An aspartate sits on a loop of the target, a VOC domain-containing protein, just after a run of hydrophobic residues, offering a binder both a negative charge and backbone to hydrogen-bond with. The starting design is a 67-residue minibinder that meets this site mainly through its strands. All structures here are modelled, so every effect on binding is a prediction, not a measurement.

Target: MSITPYLCVADARRAIDWYGAVLAARVTYEPIIMDDGRVGHVELTIGDAVVMMAEPFPELGVDAPDPTAGVSVSLQLLVNEVDAVARAAADAGAILDRGPESTDHGRVAVLRDPFGHRWMLTDGRPA

Starting design: GNIAIVVLIYRDKKGEKIKKQYKFDADDPEKDKKIDKKVREAKKKSKGPVRVLILSREPPGYRYEVN

Predicted starting complex, target first:
Amino acid sequence: MSITPYLCVADARRAIDWYGAVLAARVTYEPIIMDDGRVGHVELTIGDAVVMMAEPFPELGVDAPDPTAGVSVSLQLLVNEVDAVARAAADAGAILDRGPESTDHGRVAVLRDPFGHRWMLTDGRPA
Amino acid sequence: GNIAIVVLIYRDKKGEKIKKQYKFDADDPEKDKKIDKKVREAKKKSKGPVRVLILSREPPGYRYEVN
Repeated sequence: MSITPYLCVADARRAIDWYGAVLAARVTYEPIIMDDGRVGHVELTIGDAVVMMAEPFPELGVDAPDPTAGVSVSLQLLVNEVDAVARAAADAGAILDRGPESTDHGRVAVLRDPFGHRWMLTDGRPA
Repeated sequence: GNIAIVVLIYRDKKGEKIKKQYKFDADDPEKDKKIDKKVREAKKKSKGPVRVLILSREPPGYRYEVN
């Protein structure tokens, strides 16, 4: 049994590029473009995990996060090089909320990406 | 009203990429039968799998393939 995130982002083409450059995401289900030009569905693979994405469909009750508000969900991602990923994210427009710093449970960094989603990066290597 | 949007994507017998988009009343008790009919019609024209995306309030993005 598993959970697959389905993220809503205002600009999915930009998000594909950003997650690709920062998180090594790869497109593994090509975008489905709606008649009005919105991306209705795309899938990325990050390491062994799948993340689904769509652009906003407010008429169906789905919208992107407000980047100035808090979040109701955070995504934890296991990465080998927390500091390098956090730096790349910040250089590409993410806001670091925490770290990078060492904890009892490994190196950690927490960021808000340009699309309003919150990521908790860790290497899972206790000090 | 309450709508469901269905997108079908396939390659036709000539190899051309076809995209069809339909709207359905999400509260129609025959909605699934009408969607199935569109999928079967697309499959008859297809040279491969038919990709199906269904967007509605529940679930907002649901996809599958018909081989």

Each mutant is compared with the parent, the best design so far. Changes are always in the binder.

## Mutant 1

Leu53→Val with Arg63→Glu is predicted to render the binder far less potent. In the parent, Leu53 on strand 3 rests against target Ile32, Gly40 and His41, while Arg63 on strand 4 forms a salt bridge with target Glu43. The mutant has no reliable placement. Valine's shorter reach and glutamate's reversed charge could each contribute.

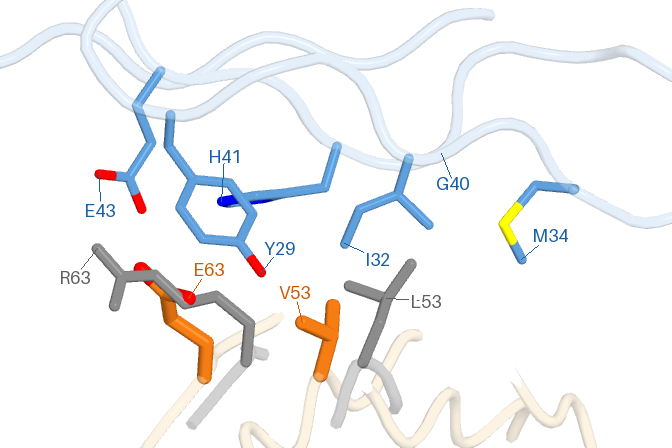
Leu53→Val and Arg63→Glu near target Ile32, His41 and Glu43, with old side chains gray, new ones orange and target residues blue. Dashes in these pictures mark polar contacts in a single prediction; the text follows the consensus of the predictions, so the two can differ.

## Mutant 2

Gln21→Lys with Arg51→Leu, compared with the parent, is predicted to reduce affinity sharply. Gln21 on strand 2 hydrogen-bonds to the backbone of target Asp35, and Arg51 on strand 3 pairs with target Glu30. Leucine cannot keep that salt bridge and lysine may suit the backbone poorly, but the new contacts are too uncertain to tell.

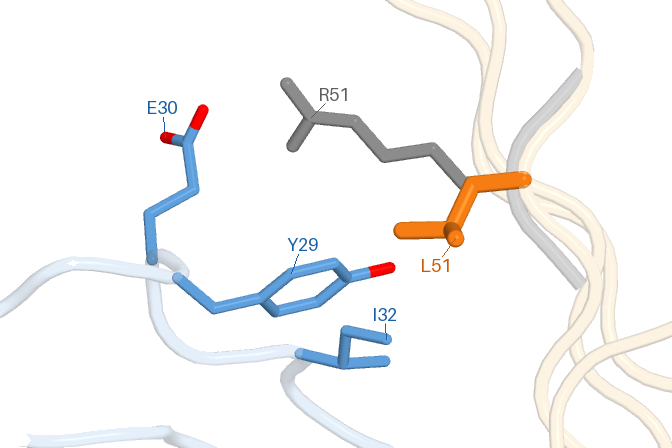
Arg51→Leu laid onto the parent's pose, beside target Tyr29, Glu30 and Ile32.

## Mutant 3

Relative to the parent, the combination of Ile9→Phe, Gln21→Asn and Leu55→Asp is expected to bind much worse. Ile9 on strand 1 touches target Ile32, and Leu55 on strand 3 covers target Met34 and Phe57. No convincing complex emerges. Burying aspartate there is likely costly, though the bulkier phenylalanine or shorter asparagine may also hurt.

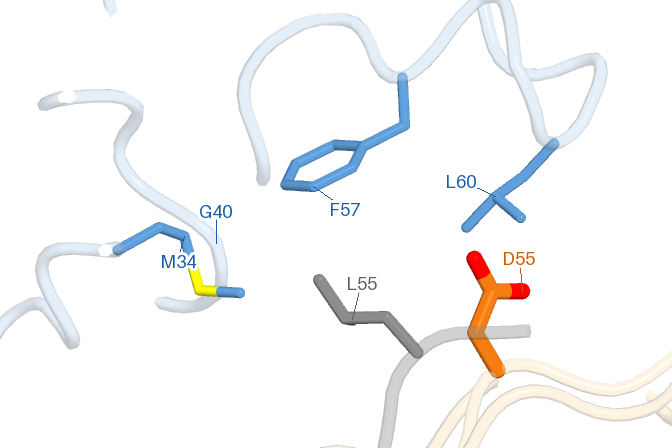
Leu55→Asp with target Met34, Gly40, Phe57 and Leu60.

## Mutant 4

In the model, the Lys19→Val, Ser56→Asn and Glu65→Ile variant seems to bind far less strongly than the parent. Lys19 on strand 2 hydrogen-bonds to the backbone of target Ile33 and forms a salt bridge with Asp35. Binder Ser56 only grazes target Leu60, and binder Glu65 has no lasting contact. Losing the lysine is the likeliest cause, although the mutant's position is unresolved.

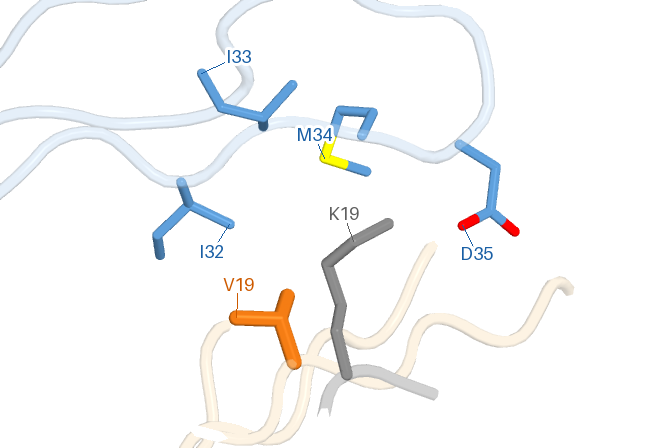
Lys19→Val beside the target loop from Ile32 to Asp35.

## Mutant 5

The sequence containing Ile3→Asn, Arg51→Met and Glu65→Asp is expected to bind much more loosely. Ile3 on strand 1 leans on target Leu60, a hydrophobic partner ill suited to asparagine, and methionine lacks Arg51's charge for pairing with target Glu30. Without a dependable pose, both explanations remain inferences.

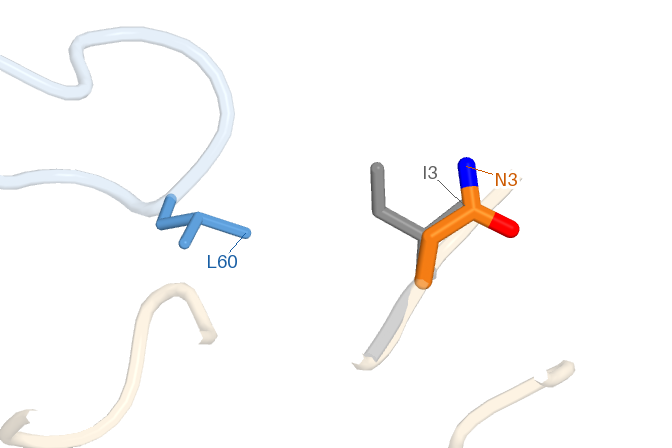
Ile3→Asn overlaid on the parent's pose, next to target Leu60.

## Mutant 6

Together, Gln21→Glu, Pro60→Leu and Gly61→Ser leave the binder's predicted potency about the same. Glu21 keeps the hydrogen bond to the backbone of target Asp35, despite bringing like charges close. On strand 4, Pro60 and Gly61 only brush target Val62 and Tyr6, respectively, and their replacements make no steady contact. Little seems gained or lost, and the starting design remains the parent.

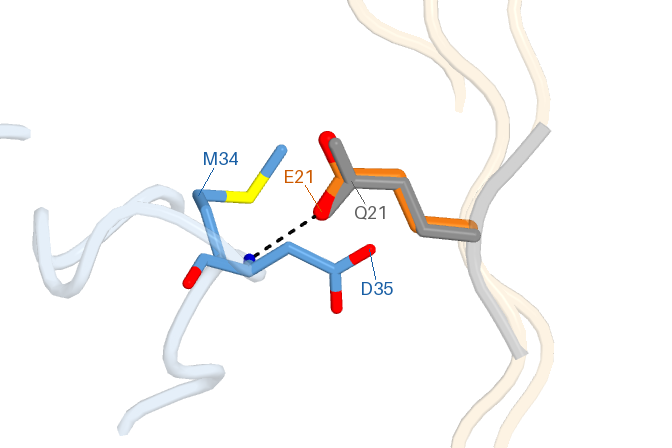
Gln21→Glu with target Met34 and Asp35.

## Mutant 7

The set Ile3→Glu, Lys14→Glu and Arg57→Ile is predicted to reduce affinity greatly against the parent. Binder Ile3 and the loop residue Arg57 both lie against target Leu60, while Lys14, also in a loop, does not engage the target. The mutant cannot be placed with confidence. Charged glutamate beside that leucine is a plausible penalty, as is losing arginine's long reach.

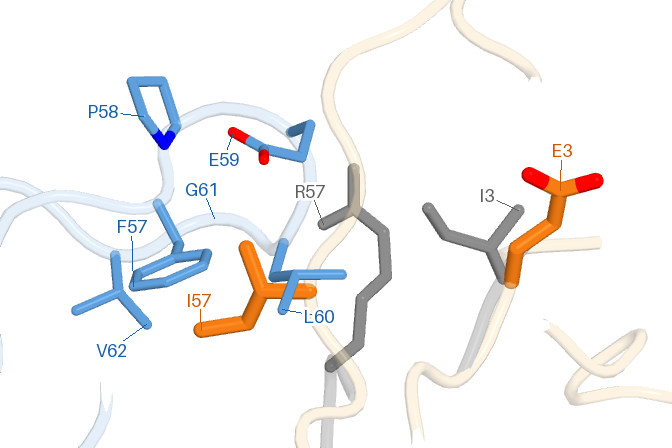
Arg57→Ile and Ile3→Glu laid onto the parent's pose, along target Phe57 to Val62.

## Mutant 8

Relative to the parent, the mutant with Lys19→Arg, Leu55→Tyr and Pro60→Ser is predicted to bind worse. Arginine keeps the charge that pairs with target Asp35 but alters its geometry, and tyrosine may be too large for Leu55's place against target Met34 and Phe57. The modelled arrangement is too doubtful to separate these effects.

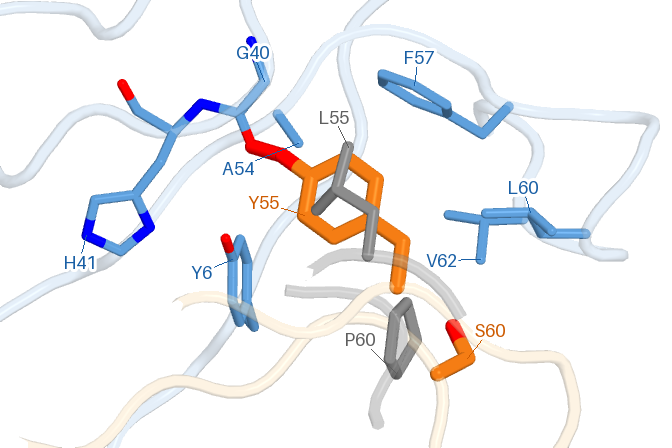
Leu55→Tyr and Pro60→Ser near target Tyr6, Phe57, Leu60 and Val62.

## Mutant 9

It seems from the prediction that the Gln21→Lys, Ser56→Ile and Arg63→Trp variant binds much less strongly than the parent. Arg63 lies along target Tyr29 and His41 as it reaches Glu43. Tryptophan could offer packing but no salt bridge. No clear binding mode appears, and Lys21, shared with mutant 2, is also suspect.

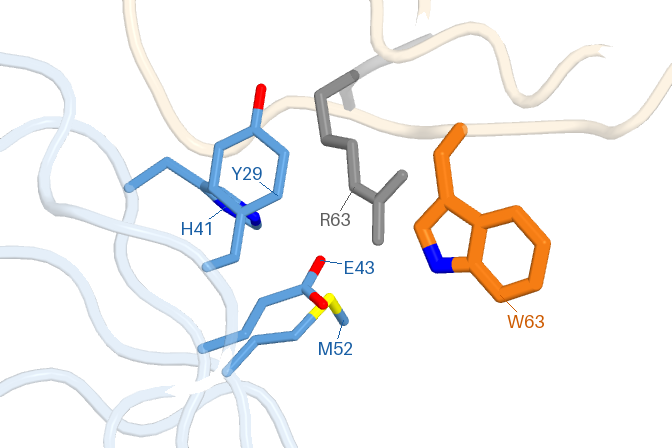
Arg63→Trp among target Tyr29, His41, Glu43 and Met52.

## Mutant 10

The sequence containing Ile3→Leu and Pro60→Trp is computed to bind far more loosely. Leucine stays hydrophobic but changes the shape presented to target Leu60. Tryptophan adds considerable bulk where proline just reaches target Val62. Crowding is possible, but there are no trustworthy new contacts to explain the loss.

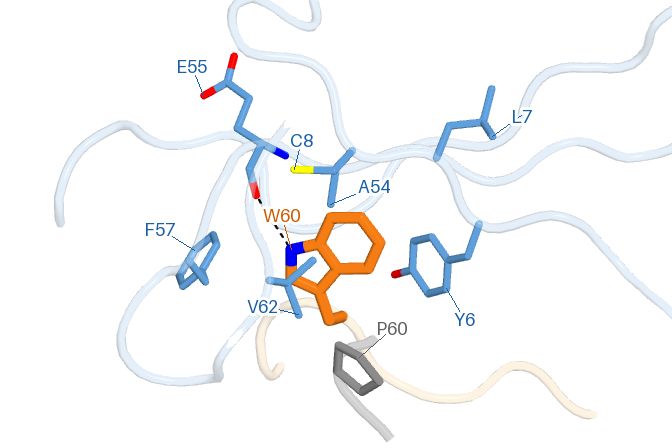
Pro60→Trp near target Tyr6, Ala54, Phe57 and Val62.

## Mutant 11

Val7→Leu, Pro60→Glu and Arg63→Lys together are predicted to render the binder much less potent. Val7 on strand 1 nestles against target Ile32 and Met34, where leucine may not fit. Glutamate brings charge toward target Val62, and lysine may not reproduce arginine's pairing with target Glu43. The model settles on no firm pose, leaving the cause open.

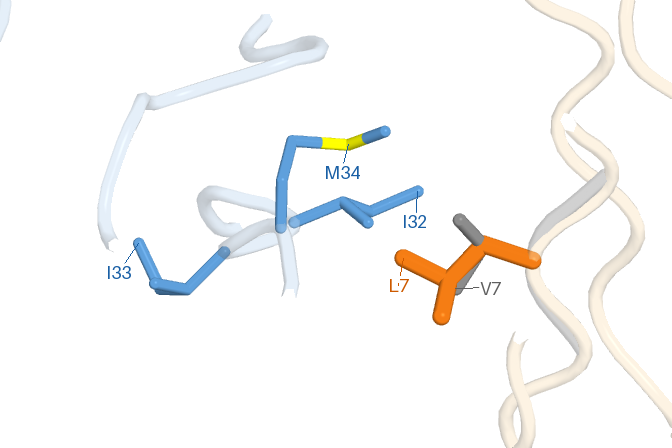
Val7→Leu overlaid on the parent's pose, beside target Ile32, Ile33 and Met34.

## Mutant 12

The combination of Ile9→Val, Lys45→Glu and Pro60→Phe, compared with the parent, is predicted to enhance affinity greatly. Where proline only skims target Val62, Phe60 settles among target Tyr6, Ala54, Phe57, Leu60 and Val62. Val9 still touches target Ile32, and position 45, on the helix, has no steady contact before or after. Binder Leu55 also gains contact with target Gly40, and binder Arg57 gains a hydrogen bond to the backbone of target Glu59.

A flat, nonpolar ring filling a hydrophobic pocket is the likeliest explanation, though the change is not isolated. Leucine fails to engage this pocket in mutant 6, and tryptophan may overfill it. All three changes carry forward into the new parent.

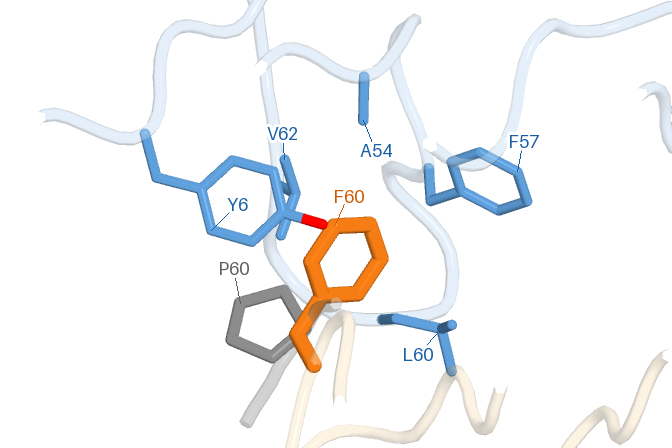
Pro60→Phe with target Tyr6, Ala54, Phe57, Leu60 and Val62.

## Mutant 13

Relative to the new parent, Phe60→Met with Arg63→Met is expected to bind far worse. This removes both the ring in the pocket and the charge facing target Glu43, and the complex becomes poorly defined. Flexible, neutral methionine apparently cannot fill at least one of those roles.

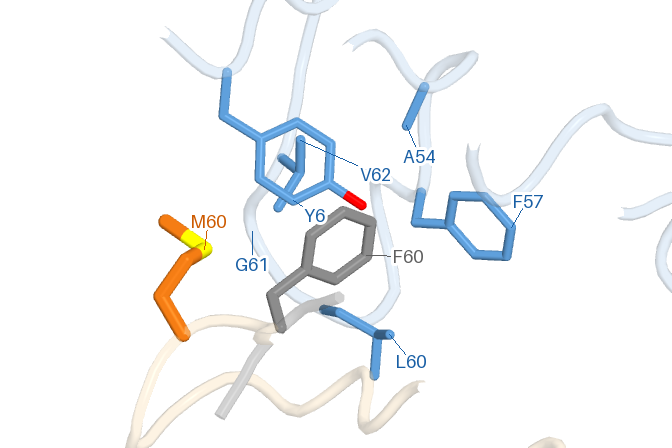
Phe60→Met near target Tyr6, Ala54, Phe57 and Val62.

## Mutant 14

In the model, the Arg51→Gln and Pro59→Met variant seems to bind more strongly than the parent. In this parent, Arg51 only grazes target Tyr29 and Glu30, so there is no longer a salt bridge to lose, and Gln51 rests against Tyr29. Position 59 on strand 4 makes no lasting contact either way.

Some packing disappears: binder Ile5, Leu55 and Arg63 lose target Met34, Gly40 and His41, respectively. The contacts therefore explain the gain only partly. Glutamine may fit better, or removing proline may relax the backbone beside Phe60. Both changes carry forward.

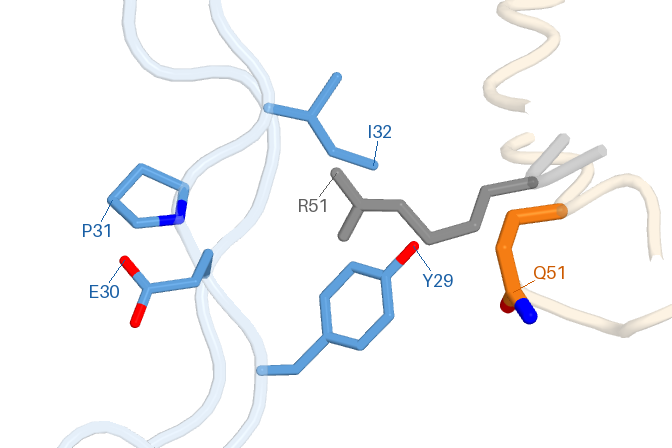
Arg51→Gln beside target Tyr29, Glu30, Pro31 and Ile32.

## Mutant 15

The sequence containing Gln21→Arg, Gly61→Thr and Arg63→Asn is expected to bind much more loosely than the updated parent. Short, neutral asparagine cannot form the salt bridge to target Glu43. Threonine adds bulk near target Tyr6 and His41, and Arg21 may disturb the hydrogen bond to target Asp35. The docking is too uncertain to apportion the loss.

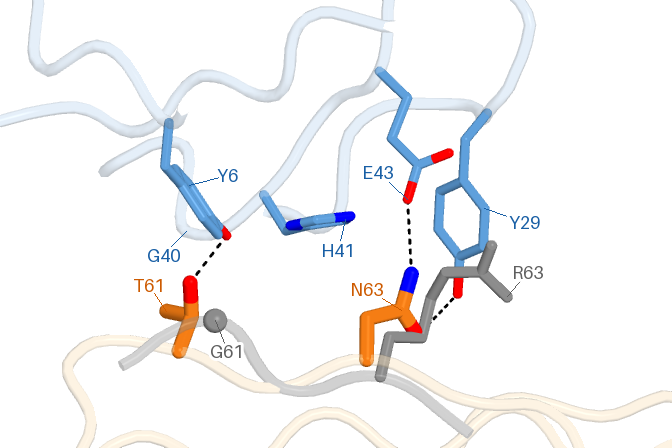
Arg63→Asn and Gly61→Thr with target Tyr6, Tyr29, His41 and Glu43.

## Mutant 16

Val7→Asp, Arg57→Ala and Arg63→Tyr together are predicted to render the binder far less potent. Aspartate puts charge where valine meets target Ile32 and Met34. Alanine removes most of the side chain near target Glu59 and Leu60, and tyrosine lacks the charge for target Glu43. No credible pose remains, and any of these could be responsible. The parent stands.

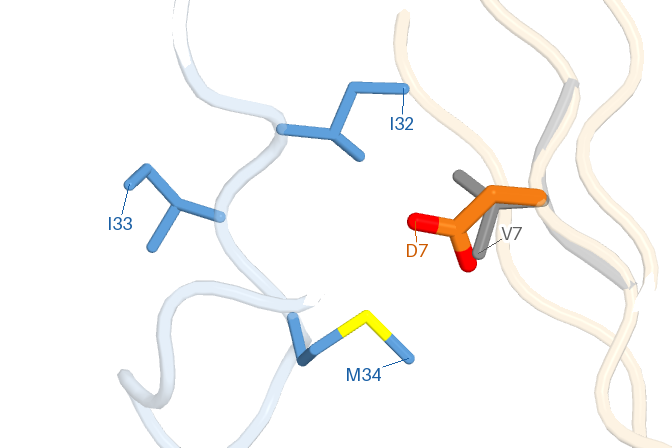
Val7→Asp laid onto the parent's pose, near target Ile32, Ile33 and Met34.

## What the predictions favor

The best design is mutant 14, predicted to bind far better than the start. It carries Ile9→Val, Lys45→Glu, Arg51→Gln, Pro59→Met and Pro60→Phe.

Final design: GNIAIVVLVYRDKKGEKIKKQYKFDADDPEKDKKIDKKVREAKKESKGPVQVLILSREMFGYRYEVN

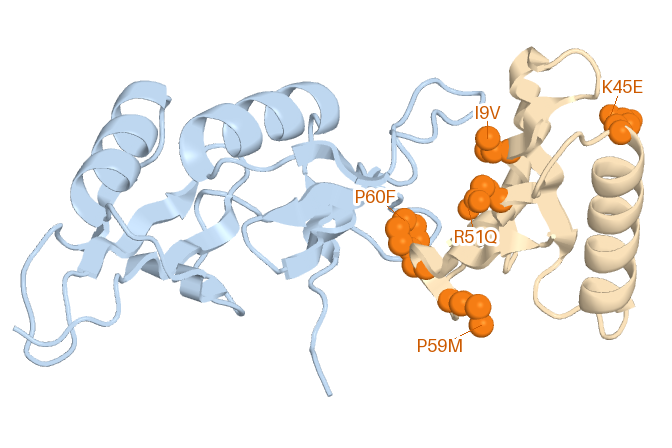
The final complex, with the target pale blue, the binder pale orange and side chains that differ from the start as orange spheres.

The predictions favor a hydrophobic binder face of moderately sized side chains: Ile3 against target Leu60, Val7, Val9 and Leu53 around target Ile32, and Leu55 against target Met34 and Phe57. At binder position 60 they favor phenylalanine, in the pocket lined by target Tyr6, Ala54, Phe57, Leu60 and Val62.

Polar binder residues complete the interface. Lys19 and Arg63 supply positive charges for target Asp35 and Glu43, while Lys19, Gln21 and Arg57 hydrogen-bond to the target's loop backbone. Glutamate appears tolerated at position 21, and neutral Gln51 suits target Tyr29 in the design with Phe60.

The models argue against acidic or polar residues on the hydrophobic face, extra bulk at positions 7, 9 and 55, and replacing Lys19 or Arg63, even with the same charge. Because every mutant combines changes, these preferences for single positions remain inferences.